# Side-chain swaps in a minibinder for a Croceicoccus ATP-binding protein

The starting design was a 64-residue helical minibinder that laid its first two helices against a mostly helical face of the target, an ATP-binding protein from Croceicoccus.

Target sequence: MPSRSDPFIRVPANLEAVRDLAAWAQGACSDAGVADDIALELELALVEAATNIVVHAMPGDGNADAVGEITCTAHFTADAVRFTLNDDGAPAPAGTFTTATTPADPLAETGRGMAILQLCIDELEYSRANGRNRLELRRRLPAR

Starting binder: RRRFFSFIKIFKKFLKKISSKDQEEIYAIYDFLTDYARYTFKNNEELYEELREFFEEILEKFIQ

Computed backbone of the complex, before any changes:
């Protein structure tokens, strides 16, 4: 009889691996009984967040220093979900994950990413400590 | 397919949330969702094209 711990994944910090993160998130949401449309929103949010991490963790033309990792833990409660991403890349540029409501340029990847995240989740928190970035995404779930 | 209807529901929801008629934001949402849908339905191009046609019908009604 398996005990259930919070789902967890570790992937390399590259764009191909973002697809593995998405598949993992789909499974975690399905196992938790999350409605299909909400699960897709969460999957989209994780793809956008992870893509941002890859872009900022890869200085230069991509693979020059491709040794970083992204980890993600999912925590489901009766009325909410929290995804916590950690990476060992460079600090996020100032303003990347601010709570400011200034309209973003929808055609810019950085601006588009934040706009998509704001449509998919309720709260986002970014912090940095001990050479690691931590990004927390939270979403309220309907009663199940 | 369940994901097909989820994409449609999400597109309508996202358009409703922006409330403005800023075409740049509208097309950014469209481009984002169609790109991910193309990946999602990479093994069923007919279903992807049907979804894209639905998105365009929704967009037409939203912009009017």
């Amino acid at each position: 009889m398996p005990s259930r711990s919070d789902p967890f994944i570790r992937v390399p910090a590259n764009l191909e691996a973002v697809r593995d993160l998405a598949a993992w998130a789909q499974g975690a949401c399905s196992d938790a009984g999350v409605a299909d449309d909400i699960a897709l929103e969460l999957e989209l949010a994780l793809v956008e967040a992870a893509t941002n991490i890859v872009v900022h963790a890869m200085p230069g033309d991509g693979n020059a220093d491709a040794v970083g990792e992204i980890t993600c833990t999912a925590h489901f409660t009766a009325d909410a979900v929290r995804f916590t991403l950690n990476d060992d890349g460079a600090p996020a540029p100032a303003g990347t994950f601010t709570t400011a409501t200034t309209p973003a340029d929808p055609l810019a990847e950085t601006g588009r990413g934040m706009a998509i995240l704001q449509l998919c989740i309720d709260e986002l928190e970014y912090s940095r400590a001990n050479g690691r970035n931590r990004l927390e995404l939270r979403r309220r779930l309907p009663a199940r | 397919r369940r994901r097909f209807f989820s994409f449609i529901k999400i597109f309508k929801k996202f358009l409703k949330k922006i409330s403005s008629k800023d075409q740049e934001e509208i097309y950014a949402i469209y481009d984002f969702l169609t790109d991910y849908a193309r990946y999602t339905f990479k093994n069923n191009e007919e279903l992807y094209e049907e979804l894209r046609e639905f998105f365009e019908e929704i967009l037409e009604k939203f912009i009017q």

In helix 1, binder Arg2, Arg3, Lys9 and Lys13 formed salt bridges with target Asp36, Glu43, Asp37 and Glu41, respectively. Binder Phe7, Ile10 and Phe14 covered target Leu40, Leu119 and Cys120. From helix 2, Phe32, Leu33 and Tyr36 gathered around target Leu44. All structures and outcomes here were computed, and no affinity was measured.

## Step 1

Swapping Arg3 to Phe and Tyr36 to Asp left predicted binding about the same. Both positions lost their bonds to target Glu43, and the new aspartate put a like charge beside it. Phe3 settled against target Gln26, Asp36 and Leu40, perhaps compensating. The starting design remained the current lead.

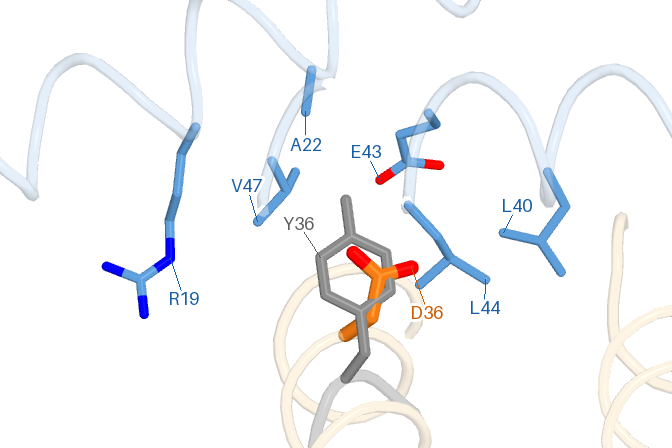
Tyr36 to Asp near target Glu43 and Leu44, with the old side chain gray, the new one orange and target residues blue. Each close-up shows one of several predicted models, with close polar atoms joined by dashes; a bond that most other predictions lack is treated as absent in the text.

## Step 2

With Phe7 to Ile and Phe14 to Val, the design was predicted to bind far more weakly. Ile7 only grazed target Leu40, while Val14 reached target Ile116 and Leu119 but lost Glu41 and Cys120. Shrinking both rings probably left the hydrophobic surface underfilled.

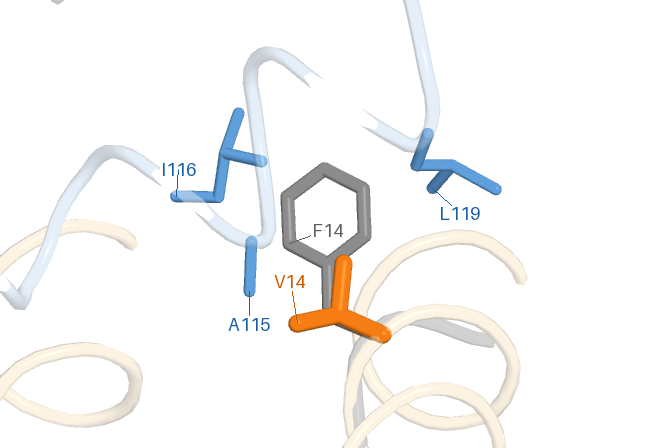
Phe14 to Val by target Ile116 and Leu119, with the old binder laid onto the new pose.

## Step 3

Phe7 to Lys and Phe14 to Asn made a far poorer predicted binder. The model could not place it reliably. Charged and polar groups presumably made bad replacements for rings that had covered target Leu40, Leu119 and Cys120.

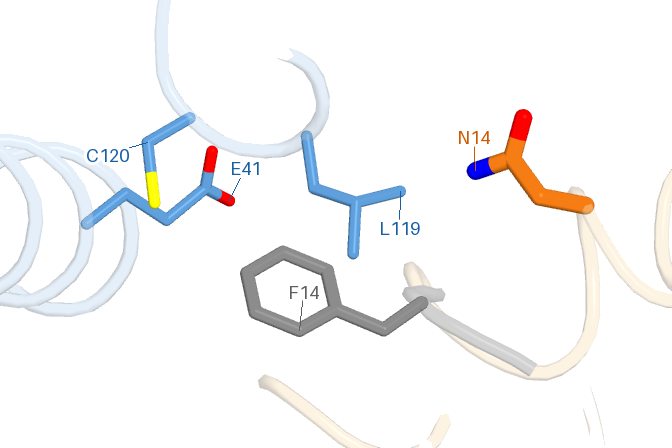
Phe14 to Asn, laid onto the earlier pose beside target Glu41, Leu119 and Cys120.

## Step 4

Together, Phe14 to Leu and Tyr36 to Met were expected to hurt. Leu14 gained target Ile116 but lost Glu41 and Cys120. Met36 stayed against target Leu44 and Val47 without the hydrogen bond to Glu43. Since step 1 had tolerated losing that bond, it seemed an incomplete explanation.

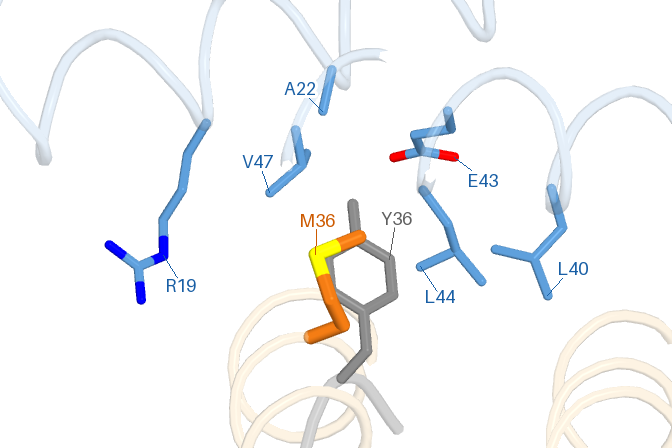
Tyr36 to Met near target Glu43, Leu44 and Val47.

## Step 5

Lys17 to Arg and Glu24 to Phe made little difference to the prediction. Arginine reproduced lysine's hydrogen bond to the backbone of target Leu119, and binder position 24 had no lasting contact either way.

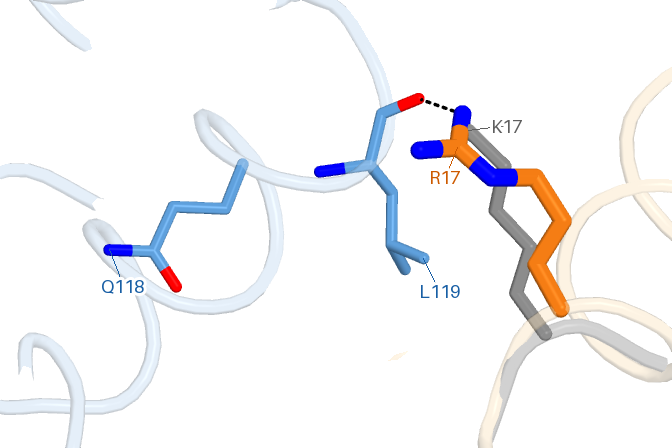
Lys17 to Arg beside target Gln118 and Leu119.

## Step 6

The design carrying Ile10 to Val and Glu24 to Asp was predicted to bind more tightly, and became the current lead. Val10 kept isoleucine's contacts with target Asp37, Leu40 and Glu41, while Asp24 stayed off the interface. Binder Lys13 gained a salt bridge to target Asp37, and Phe14 reached target Leu44, although Lys17 approached the like charge of target Arg139. The smaller valine may have let helix 1 seat better, but neither swap was tested alone.

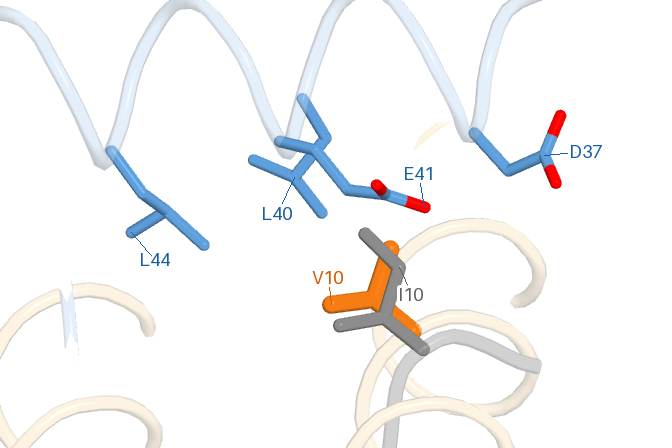
Ile10 to Val among target Asp37, Leu40, Glu41 and Leu44.

## Step 7

Ala28 to Glu and Ile29 to Val were predicted to bind about as well as the current lead. These helix 2 positions had rested against target Arg112 and Leu119, respectively, and now only brushed the target. Glu28 formed no salt bridge with Arg112. Those contacts appeared dispensable.

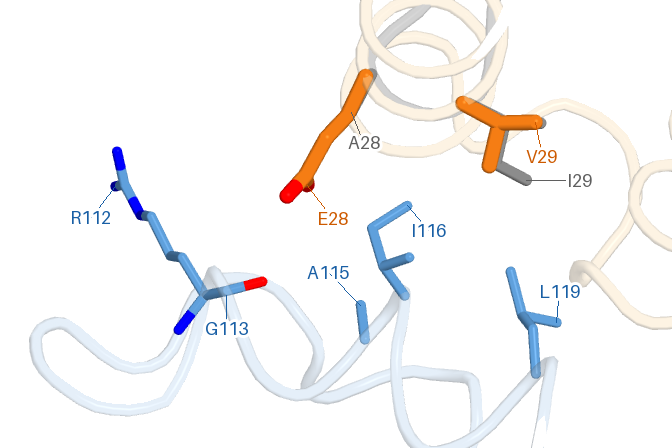
Ala28 to Glu and Ile29 to Val facing target Arg112, Ile116 and Leu119.

## Step 8

After Phe14 to Leu and Tyr36 to Phe, predicted binding held level. Leu14 kept target Leu119 and Cys120 but lost Glu41 and Leu44. Phe36 gave up the hydrogen bond to target Glu43, while its ring covered target Ala22, Leu40, Leu44 and Val47. The hydroxyl seemed optional.

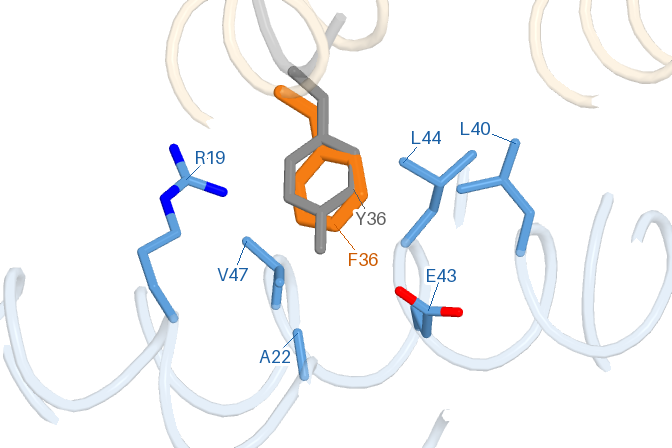
Tyr36 to Phe among target Ala22, Leu40, Leu44 and Val47.

## Step 9

Phe14 to Leu, now paired with Ile58 to Val, again left the prediction essentially unchanged. Leu14 made the same contacts as in step 8, and position 58, in helix 3, lay off the interface. Leucine apparently sufficed here, so the loss in step 4 may have involved Met36 or the earlier Ile10 background.

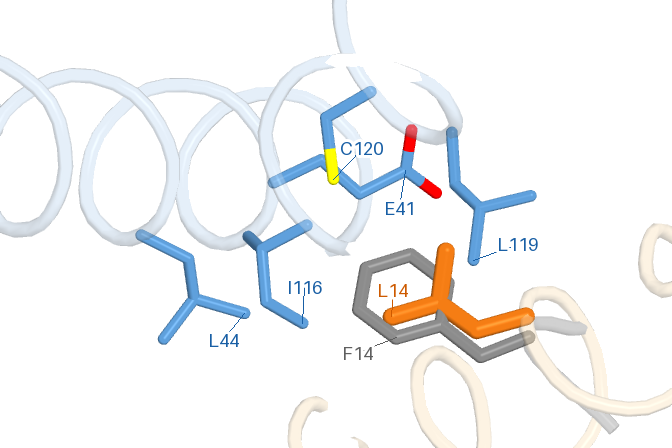
Phe14 to Leu near target Leu119 and Cys120.

## Step 10

Phe14 to Tyr with Lys42 to Asn was less likely to bind, by the model. Tyr14 gained a hydrogen bond to target Glu41 but lost Leu44, and binder Val10 slipped off target Leu40. Loop position 42 made no regular contact. Accommodating the hydroxyl may have disturbed the nonpolar fit.

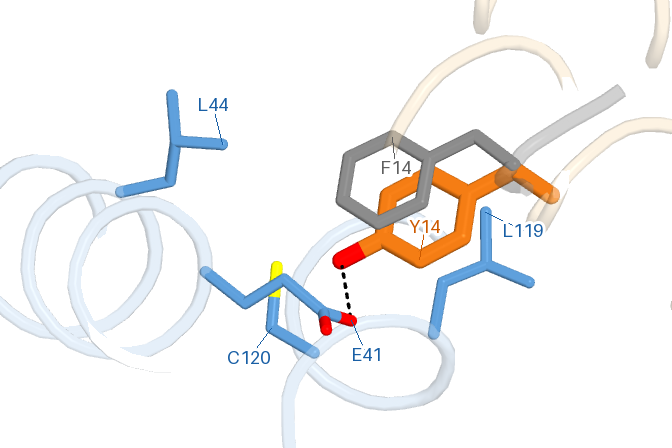
Phe14 to Tyr beside target Glu41, Leu44 and Leu119.

## Step 11

Ile18 to Phe and Lys42 to Leu, both in loops, gave a poorer predicted binder. Phe18 leaned on target Leu119, which isoleucine had only skimmed, and Leu42 stayed clear of the target. The contacts did not explain the loss.

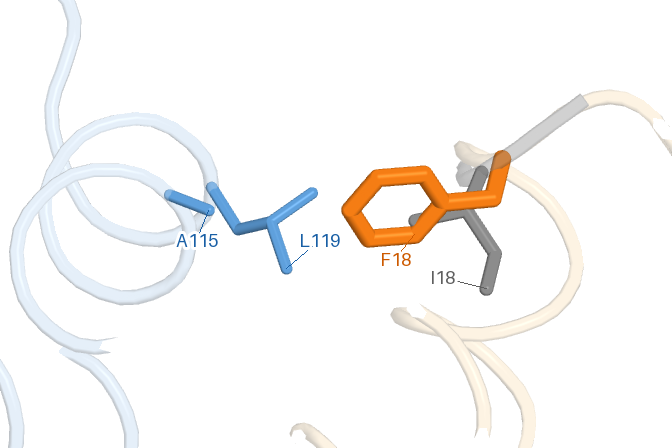
Ile18 to Phe near target Ala115 and Leu119.

## Step 12

Swapping Val10 to Asn and Lys17 to Tyr was expected to hurt badly. No dependable binding arrangement emerged. Asparagine would bring a polar amide against target Leu40, and tyrosine would replace the flexible amine that bonded to target Leu119's backbone. Either could have been responsible.

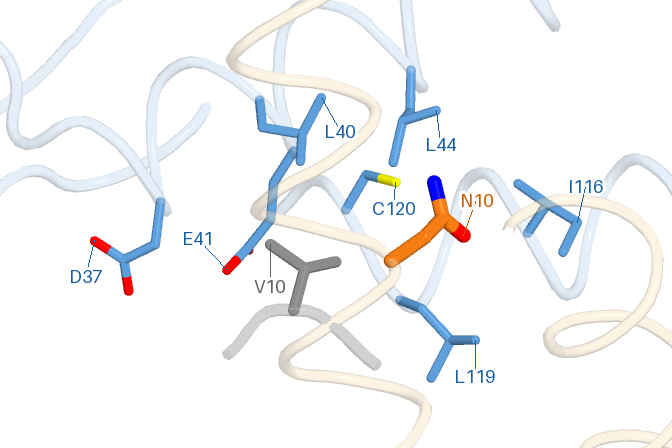
Val10 to Asn, laid onto the earlier pose near target Asp37, Leu40 and Glu41.

## Step 13

With Arg3 to Tyr and Ser6 to Arg, the design was predicted to bind worse. Tyr3 exchanged the salt bridge with target Glu43 for a hydrogen bond to target Gln26. Arg6 formed a salt bridge with target Asp36, already the partner of binder Arg2, and may therefore have added little.

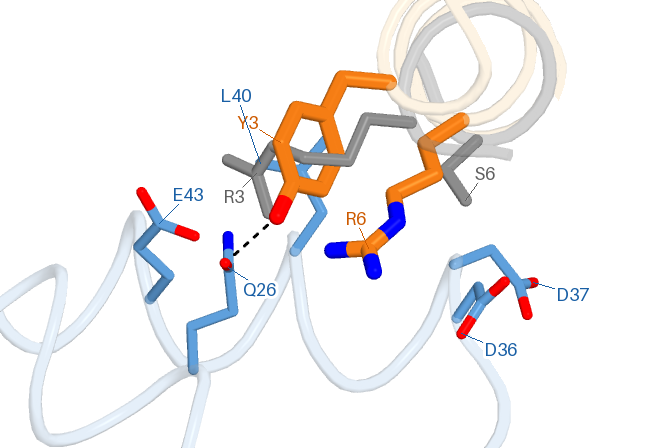
Ser6 to Arg and Arg3 to Tyr near target Gln26, Asp36 and Glu43.

## Step 14

Ser6 to Leu and Lys42 to Arg produced a better predicted binder, which became the current lead. Serine had scarcely reached the target, whereas Leu6 lay against target Asp36 and Asp37. Binder Phe14 gained target Ile116 and Phe32 gained target Val47, while Ala28 left target Arg112. Arg42 made no persistent contact. Filling space at position 6 was a plausible cause, though the swaps were not separated.

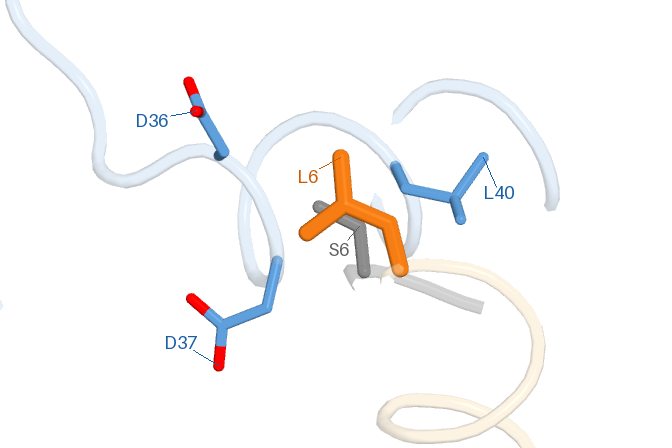
Ser6 to Leu beside target Asp36, Asp37 and Leu40.

## Step 15

Leu6 to Tyr plus Lys17 to Arg was predicted to bind more weakly. Tyr6 still met target Asp36 and Asp37. Arg17 kept the backbone hydrogen bond and added a salt bridge to target Glu41, but no longer nestled against target Leu119. As Arg17 had been tolerated in step 5, the bulkier Tyr6 was the likelier cause.

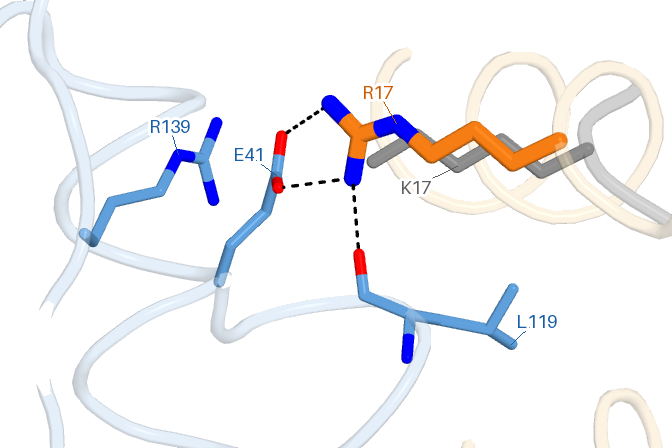
Lys17 to Arg among target Glu41, Leu119 and Arg139.

## Step 16

Lys13 to Leu and Lys17 to Thr made the design much less likely to bind, by the model. Leu13 lost the salt bridges to target Asp37 and Glu41. The short Thr17 touched target Leu119 without bonding to its backbone. These losses probably outweighed any relief from removing positive charges near target Arg139.

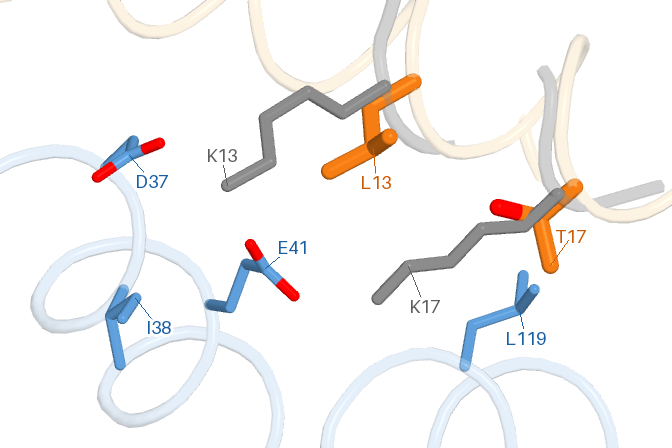
Lys13 to Leu and Lys17 to Thr facing target Asp37, Glu41 and Leu119.

## Step 17

Lys13 to Arg with Phe32 to Trp was neither a better nor a poorer predicted binder. Arg13 preserved the salt bridges to target Asp37 and Glu41. Trp32 kept phenylalanine's contacts, reached target Arg112 and hydrogen-bonded to target Glu48, without evident benefit.

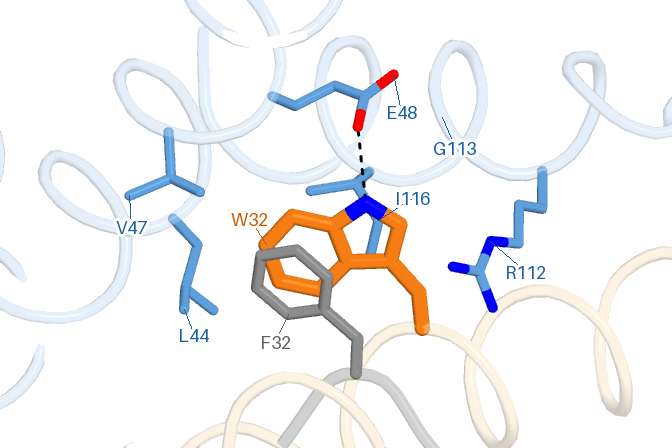
Phe32 to Trp among target Leu44, Glu48, Arg112 and Ile116.

## Step 18

Lys17 to Arg and Glu25 to Asp left predicted binding much as it was. Arg17 held target Leu119 and bridged to target Glu41, but remained near Arg139. Asp25 lost faint contacts with target Ala115 and Gln118. This result strengthened the suspicion about Tyr6 in step 15.

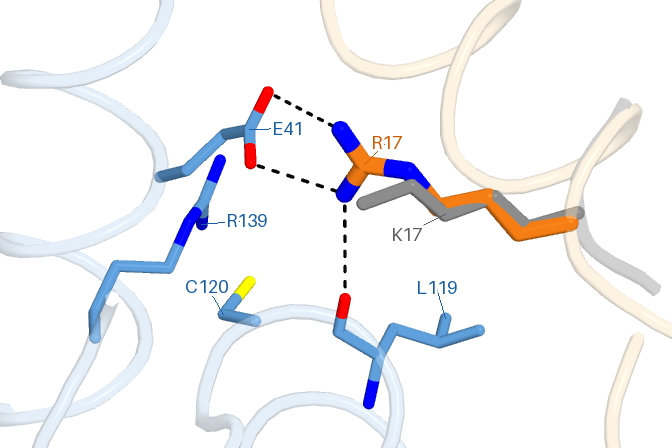
Lys17 to Arg beside target Glu41, Leu119 and Arg139.

## The final design

The best design came from step 14 and carried Ser6 to Leu, Ile10 to Val, Glu24 to Asp and Lys42 to Arg. It was predicted to bind better than the start, with a confidently modelled interface.

Final binder: RRRFFLFIKVFKKFLKKISSKDQDEIYAIYDFLTDYARYTFRNNEELYEELREFFEEILEKFIQ

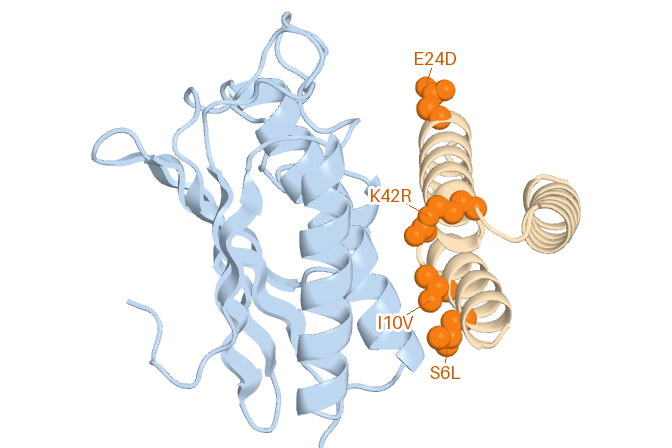
The final complex, with the target pale blue, the binder pale orange and side chains changed from the start as orange spheres.

## What this target wants

The predictions favored nonpolar cover for target Leu40, Leu44, Val47, Ile116 and Leu119. In the binder, that meant Phe at 7, Val at 10, Phe or Leu at 14, and aromatic rings at 32 and 36, although Asp36 was tolerated alongside Phe3. Leu was favored at 6.

Around this patch, they favored positive side chains facing the target's acidic residues. Binder position 13 suited Lys or Arg for target Asp37 and Glu41, and position 17 suited either for the backbone of target Leu119.

Within the limits of paired swaps, the predictions argued against shrinking both Phe7 and Phe14, placing polar groups at 7, 10 or 14, putting Arg or Tyr at 6, and removing the charges at 13 and 17. Extra hydrogen bonds or salt bridges did not reliably improve predicted binding.